# An antibody Fv against a PAS domain protein

We start with an antibody Fv and its target, a PAS domain-containing protein from Nocardiaceae, of which this sequence may be just one domain. The model cannot say with any assurance where the starting Fv sits on it. All the structures and binding effects we discuss are predictions, not measurements, and they may be mistaken.

Here is the target: MRSDRATTLHDGSGALAFYNSACSNLLGYDSGELALLGSSAVLHPADTEALADATARAYAALDGSADARLRLVHKDGGAVEVDLELSRVQVGDRRYLLVESTPVAPAA

And here is the starting design: VH: EVQLQQSGAELVKPGASVKLSCKASGYTSTYDYMHWVKQRPGRGLEWIGRISPKDGIIKYNEKFKSKATLTVDKPSSTAYMQLSSLTSEDSAVYYCARGYSDENDGLAYWGQGTTLTVSS VL: QAVVTQESALTTSPGETVTLTCRSSTGAVTGNVAVNWVQEKPDHLFTGLIGGTSYRLPGVPARFSGSLIGNKAALTITGAQTEDEAIYFCALSHKRRFVFGGGTKLTVL

Numbering runs sequentially along each chain and follows no antibody scheme. Antibody residues carry VH or VL, and all others belong to the target. Each design is compared with the best so far, which we call the parent sequence.

## The VL loops

We first change T to L at VL position 53, in CDR-L2, and S to R at VL position 93, in CDR-L3. The design ranks about level with the parent sequence. Neither has a dependable pose, so there are no contacts to interpret, and we keep the starting sequence.

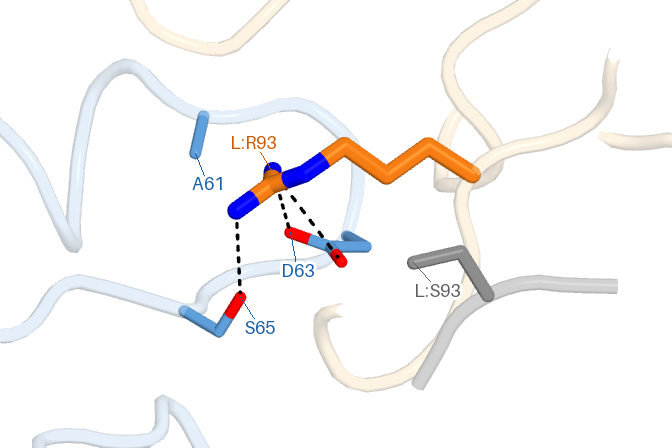
S to R at VL position 93 with target A61, D63 and S65; in the close-ups, old side chains are gray, new ones orange and target residues blue. The close-ups each come from a single predicted structure, whose polar contacts are dashed; a bond that most other predictions lack is treated as absent in the text.

Next comes A to H at VL position 34, in CDR-L1. The modelled interface improves dramatically. Where the alanine version had no settled placement, the histidine rests against L62 and D63 in a target loop and hydrogen-bonds to the L62 backbone. A ring probably supplies a surface for that loop that a methyl group cannot. This becomes the parent sequence.

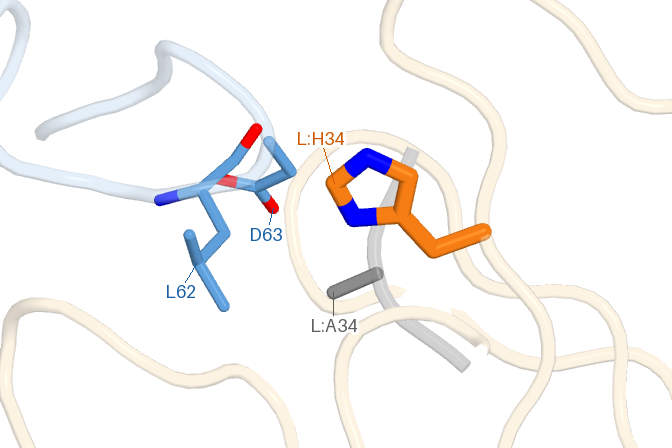
A to H at VL position 34, with target L62 and D63.

## The VH loops and CDR-L3

Now we change R to I at VH position 50, in CDR-H2, and N to Q at VH position 104, in CDR-H3. Computed binding drops sharply. In the parent sequence, VH R50 forms a salt bridge with D67 on a target strand, and VH N104 lies against L62. With both replaced, the pose becomes uncertain. Isoleucine cannot pair with a carboxylate, which is a plausible cause, but the longer glutamine may also contribute.

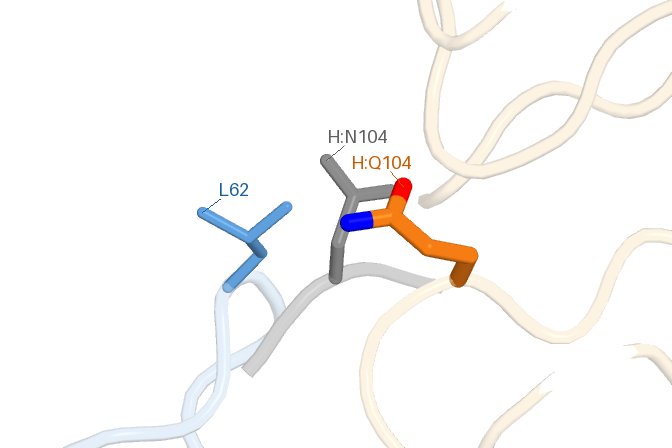
N to Q at VH position 104, with target L62.

Take Y to D at VH position 31, in CDR-H1, together with K to R at VL position 95, in CDR-L3. This design ranks far lower. VH Y31 had hydrogen-bonded to D53 and leaned on the helix residue R57, while VL K95 touched S65 and E85 and formed a salt bridge with E100. No reliable placement remains. Aspartate removes the ring and could repel D53, and arginine keeps the charge but alters its shape. We cannot tell which matters more.

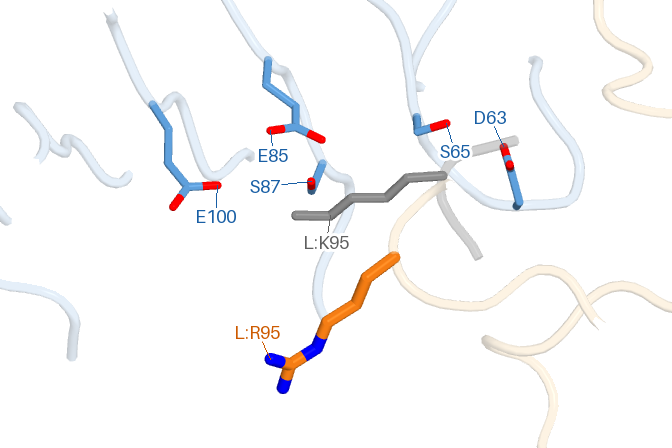
K to R at VL position 95, laid onto the earlier design's pose, with target D63, S65, E85, S87 and E100.

We then pair Y to N at VH position 33, in CDR-H1, with D to S at VH position 102, in CDR-H3. By the model, the Fv is much less likely to bind. The tyrosine had a hydrogen bond to D67, and the aspartate lay against R57. Both replacements are shorter, and serine also gives up a negative charge beside that arginine. The model no longer settles on a pose.

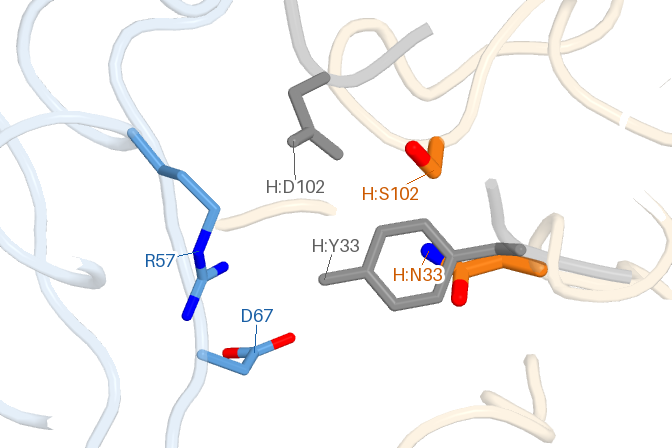
Y to N at VH position 33 and D to S at VH position 102, with target R57 and D67.

Another design combines K to N at VH position 54, in CDR-H2, with D to Y at VH position 105, in CDR-H3. The pair is predicted to impair binding severely. VH K54 had no consistent partner, and VH D105 sat near the similarly charged D63, so the old contacts do not explain why the pose is now in doubt. Tyrosine's bulk is one possibility.

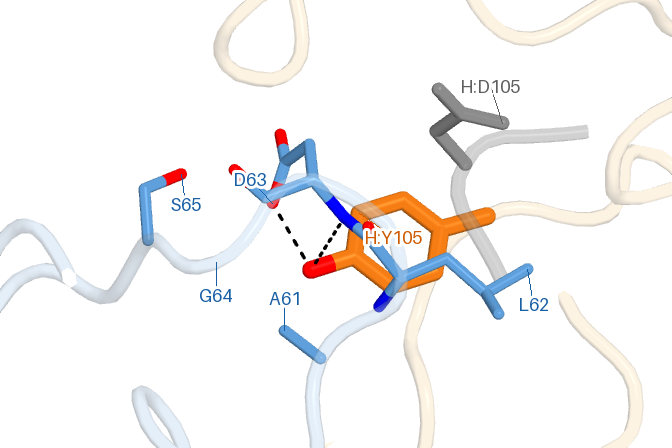
D to Y at VH position 105, with target A61, L62, D63, G64 and S65.

Consider Y to T at VH position 33, by itself. Computed binding falls a long way. The parent sequence's hydrogen bond to D67 gives way to a complex the model cannot place securely. Threonine still has a hydroxyl, but holds it close to the backbone, probably too far from D67.

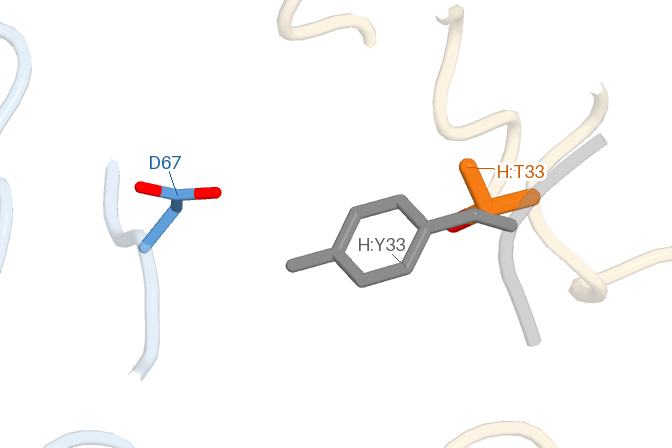
Y to T at VH position 33, with target D67.

## Around the target loop and its flanks

In CDR-L2, we change Y to R at VL position 55. The design ranks lower. Both side chains touch L62, so the difference may lie in the quality of that contact: a flat aromatic ring is generally a better neighbour for leucine than a flexible, charged chain.

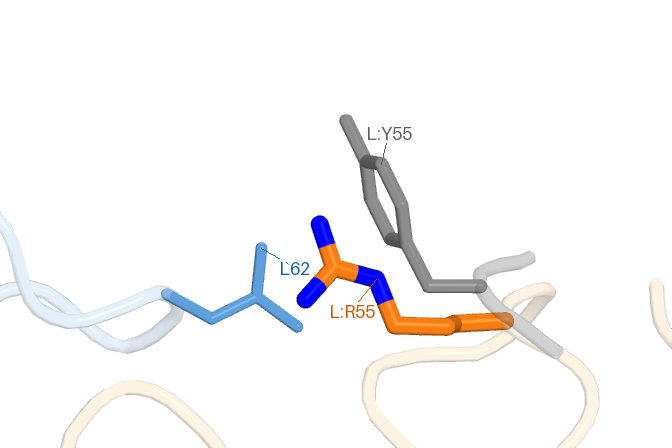
Y to R at VL position 55, with target L62.

Now take Y to H at VH position 31 and D to F at VH position 105. The modelled interface deteriorates badly. Histidine still meets R57 but lacks the tyrosine's hydrogen bond to D53. Phenylalanine removes the like charge near D63 and touches L62, yet its neighbours let go: VH E103 loses its contact with A60 and its backbone-to-backbone hydrogen bond with L62, and VH N104 leaves L62. The new ring may displace CDR-H3, though either change could be responsible.

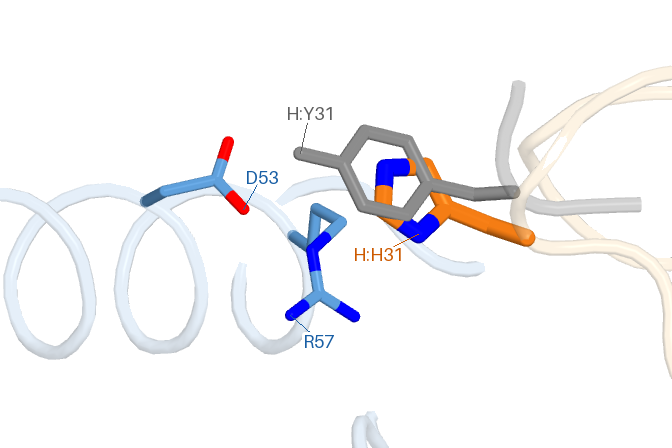
Y to H at VH position 31, with target D53 and R57.

We also try D to N at VH position 105, alone. Computed binding goes down. Asparagine removes the like charge near D63 with almost no difference in size, and only grazes L62. VL R96 gains hydrogen bonds to the side chain and backbone of S65, but VH E103 comes off A60 and VH N104 comes off L62. The aspartate may therefore help hold CDR-H3 in shape, despite its unfavorable-looking charge.

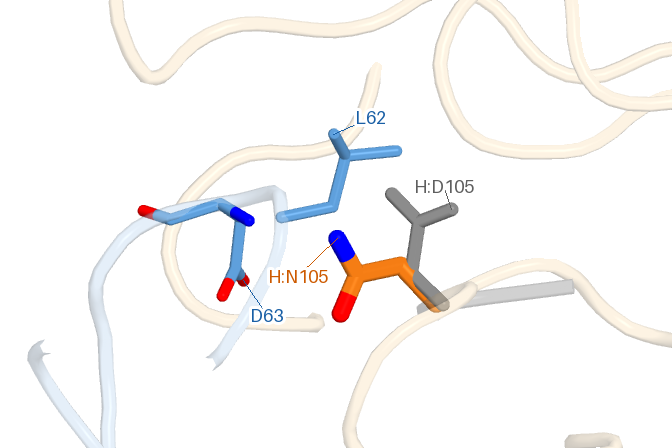
D to N at VH position 105, with target L62 and D63.

Back in CDR-L3, we change K to Y at VL position 95. The design is far less likely to bind, by the model. The lysine's salt bridge with E100 and its contacts with S65 and E85 disappear, and the tyrosine lies against V89 and L98 in a shifted pose. VH Y33 now rests on D67, and the backbones of VH N104 and VH D105 bond to D63. However, VH E103 loses A60 and its backbone bond with L62, and VH N104 no longer touches L62. The lysine seems to help fix the Fv's position over the acidic strands.

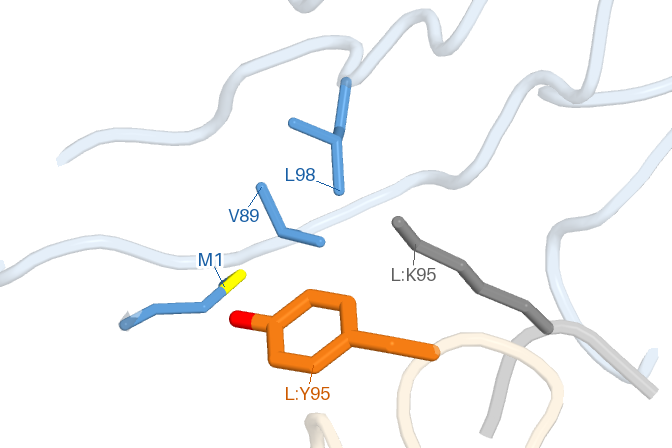
K to Y at VL position 95, with the old binder laid onto the new pose and target M1, V89 and L98 drawn.

Next is N to W at VH position 104. It ranks much lower. Tryptophan touches L62 just as asparagine does, but VH E103 loses its contact with A60. VL R96 gains a hydrogen bond to the S65 backbone and VH D105 is no longer close to D63, evidently without making up the difference. Together with the earlier glutamine design, this suggests that a larger side chain here disturbs the fit of CDR-H3.

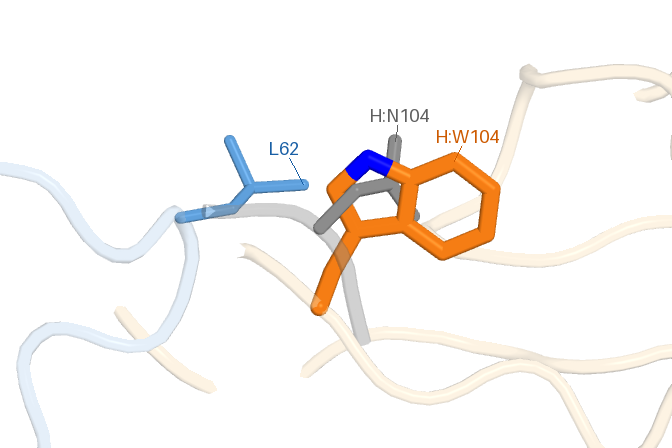
N to W at VH position 104, with target L62.

We return to Y to N at VH position 33, this time with VH D102 intact. The change is predicted to impair binding greatly. Again the hydrogen bond to D67 gives way to an undetermined pose, so this change is sufficient without the serine at VH position 102. Like threonine, asparagine is polar but presumably lacks tyrosine's reach and broad surface.

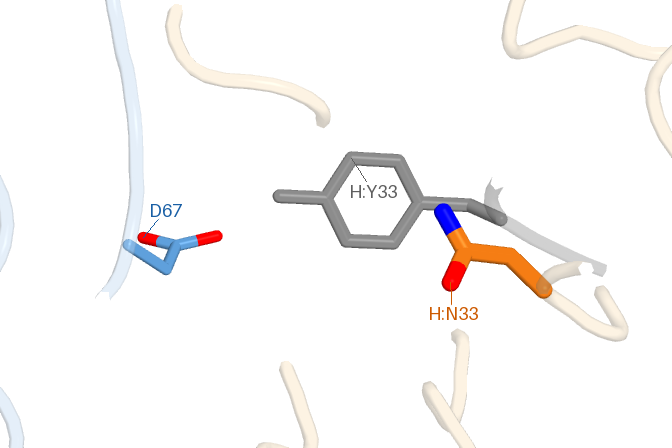
Y to N at VH position 33, with target D67.

## CDR-H2 and the neighbouring loops

Within CDR-H2, we change S to F at VH position 52 and K to R at VH position 59. The modelled interface improves. The serine had no lasting contact, whereas phenylalanine lies against D67. The lysine only brushed D67 and E85, whereas arginine forms salt bridges with both, though it also approaches the positive R5.

Around them, VH Y33 rests on D67, VH R50 adds a salt bridge with E85, and the VH D55 backbone bonds to R69. VH D105 is no longer close to D63, VL K95 leaves S65, and VL R96 loses a salt bridge with D63. The likely benefit is a closer, better charge-matched fit over the strands, but we cannot divide the credit. Both changes enter the parent sequence.

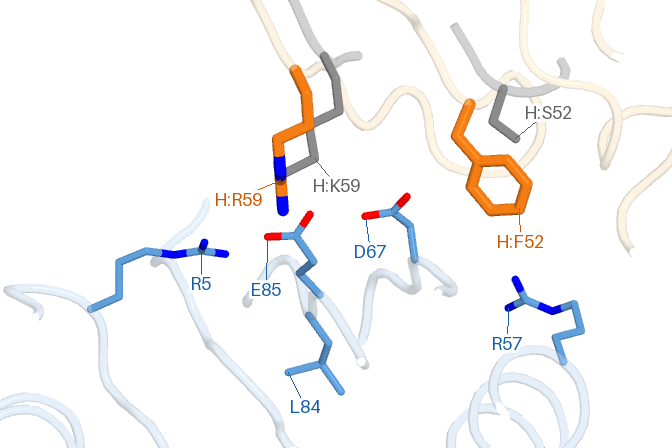
K to R at VH position 59 and S to F at VH position 52, with target R5, R57, D67, L84 and E85.

In CDR-L3, we then make S to Y at VL position 93 and R to L at VL position 96. Computed binding goes down steeply. The serine made only glancing contact with D63, but the arginine bonded to D63 through its backbone and to both the side chain and backbone of S65. The new design has no trustworthy pose. Leucine's side chain cannot make hydrogen bonds, and tyrosine may crowd the target loop; either could account for the result.

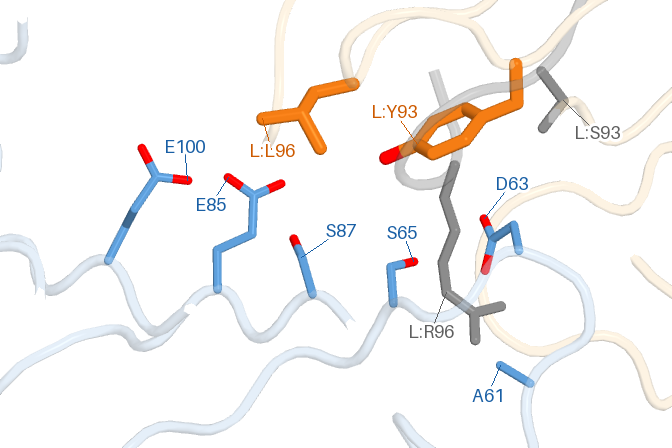
R to L at VL position 96 and S to Y at VL position 93, laid onto the earlier design's pose, with target A61, D63, S65, E85, S87 and E100.

What about R to S at VH position 59? The design ranks far below the parent sequence. Serine is too short and lacks the charge to replace the salt bridges with D67 and E85, and the model loses track of the pose. A long, positive side chain here appears to be worth much more than any relief from repulsion by R5.

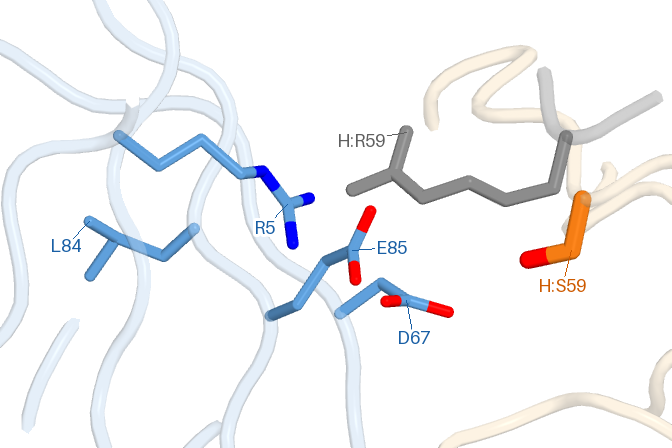
R to S at VH position 59, with target R5, D67, L84 and E85.

Now we combine Y to F at VH position 33 with Y to I at VL position 55. The modelled interface deteriorates substantially. VH Y33 had rested on D67 and hydrogen-bonded to its side chain and backbone; phenylalanine, lacking the hydroxyl, hardly reaches it. Isoleucine likewise keeps only a faint contact with L62. VL K95 gains contact with S65 and E85, while VH D105 is again near D63. The changes are not separated here, but all the variants at VH position 33 fit a need for both ring and hydroxyl.

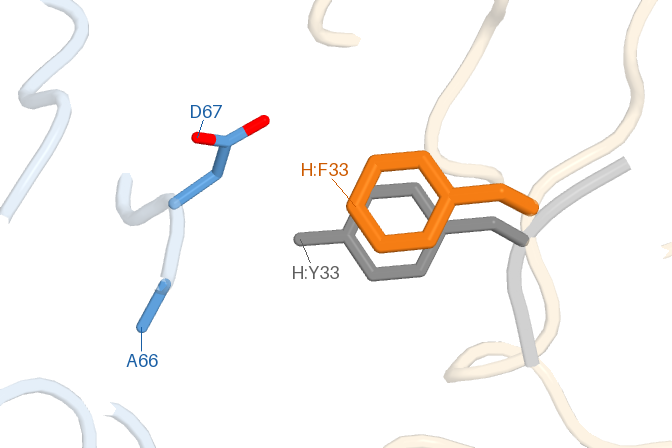
Y to F at VH position 33, with target A66 and D67.

Then we take D to E at VH position 55, in CDR-H2, with H to F at VL position 34. The pair is predicted to improve binding. Glutamate keeps the contact with R69 and the hydrogen bond made by its own backbone, but drops the aspartate's bond to the R69 backbone. Phenylalanine still covers L62 and D63, without the histidine's hydrogen bond.

Nearby, VL S93 now hydrogen-bonds to D63, as do the backbones of VL H94 and VL K95, while VL N32 loses its contacts with D63 and R88. A snugger fit of CDR-L3 around D63 may explain the gain, though neither change is tested alone. We keep both.

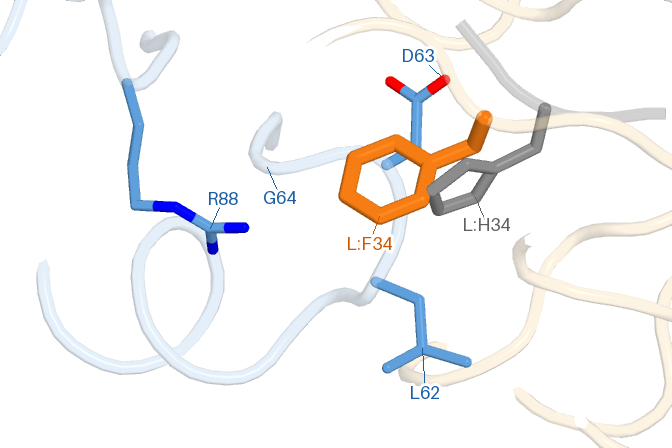
H to F at VL position 34, with target L62, D63, G64 and R88.

## The interface as a whole

That design is the best of the series. It ranks far above the start, and the model is confident of its interface. It differs from the start by VH F52, VH E55, VH R59 and VL F34.

Its sequence is: VH: EVQLQQSGAELVKPGASVKLSCKASGYTSTYDYMHWVKQRPGRGLEWIGRIFPKEGIIRYNEKFKSKATLTVDKPSSTAYMQLSSLTSEDSAVYYCARGYSDENDGLAYWGQGTTLTVSS VL: QAVVTQESALTTSPGETVTLTCRSSTGAVTGNVFVNWVQEKPDHLFTGLIGGTSYRLPGVPARFSGSLIGNKAALTITGAQTEDEAIYFCALSHKRRFVFGGGTKLTVL

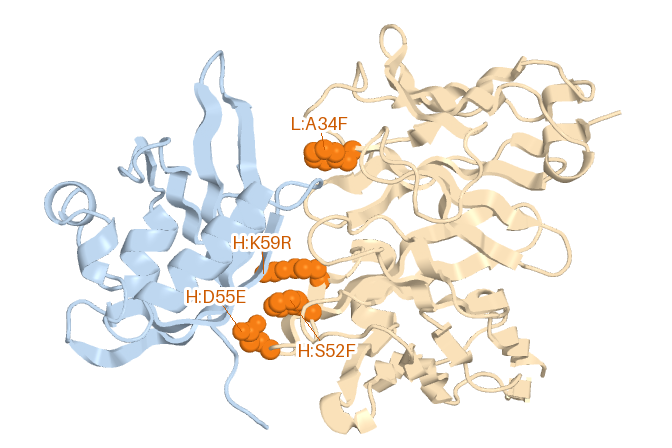
The whole final complex, with the target pale blue, the binder pale orange and side chains that differ from the start as orange spheres.

So what does this target want? At its L62 and D63 loop, the predictions favor a ring at VL position 34, where surface seems to matter more than a hydrogen bond, and tyrosine at VL position 55. CDR-L3 surrounds D63 with hydrogen bonds from VL S93 and the backbone of VL positions 94 to 96, while VL R96 also holds S65. In CDR-H3, VH E103 meets A60 and the L62 backbone, with the compact VH N104 and VH D105 preferred beside it. VH Y31 rests on the helix at R57.

Over the acidic strands, the predictions favor long, positive side chains: VH R50 for D67 and E85, VH R59 and VL R97 for E85, and VL K95 for E100. D67 also takes the ring and hydroxyl of VH Y33 and the ring of VH F52. VH I57 spans D67, A68, R69 and D83, and VH E55 lies against R69.

The predictions argue against shortening VH Y33, adding bulk at VH positions 104 and 105, and stripping the charge from VH R59 or VL K95. They also counsel against removing a like charge on sight, since both designs that do only that, at VH positions 105 and 59, rank lower.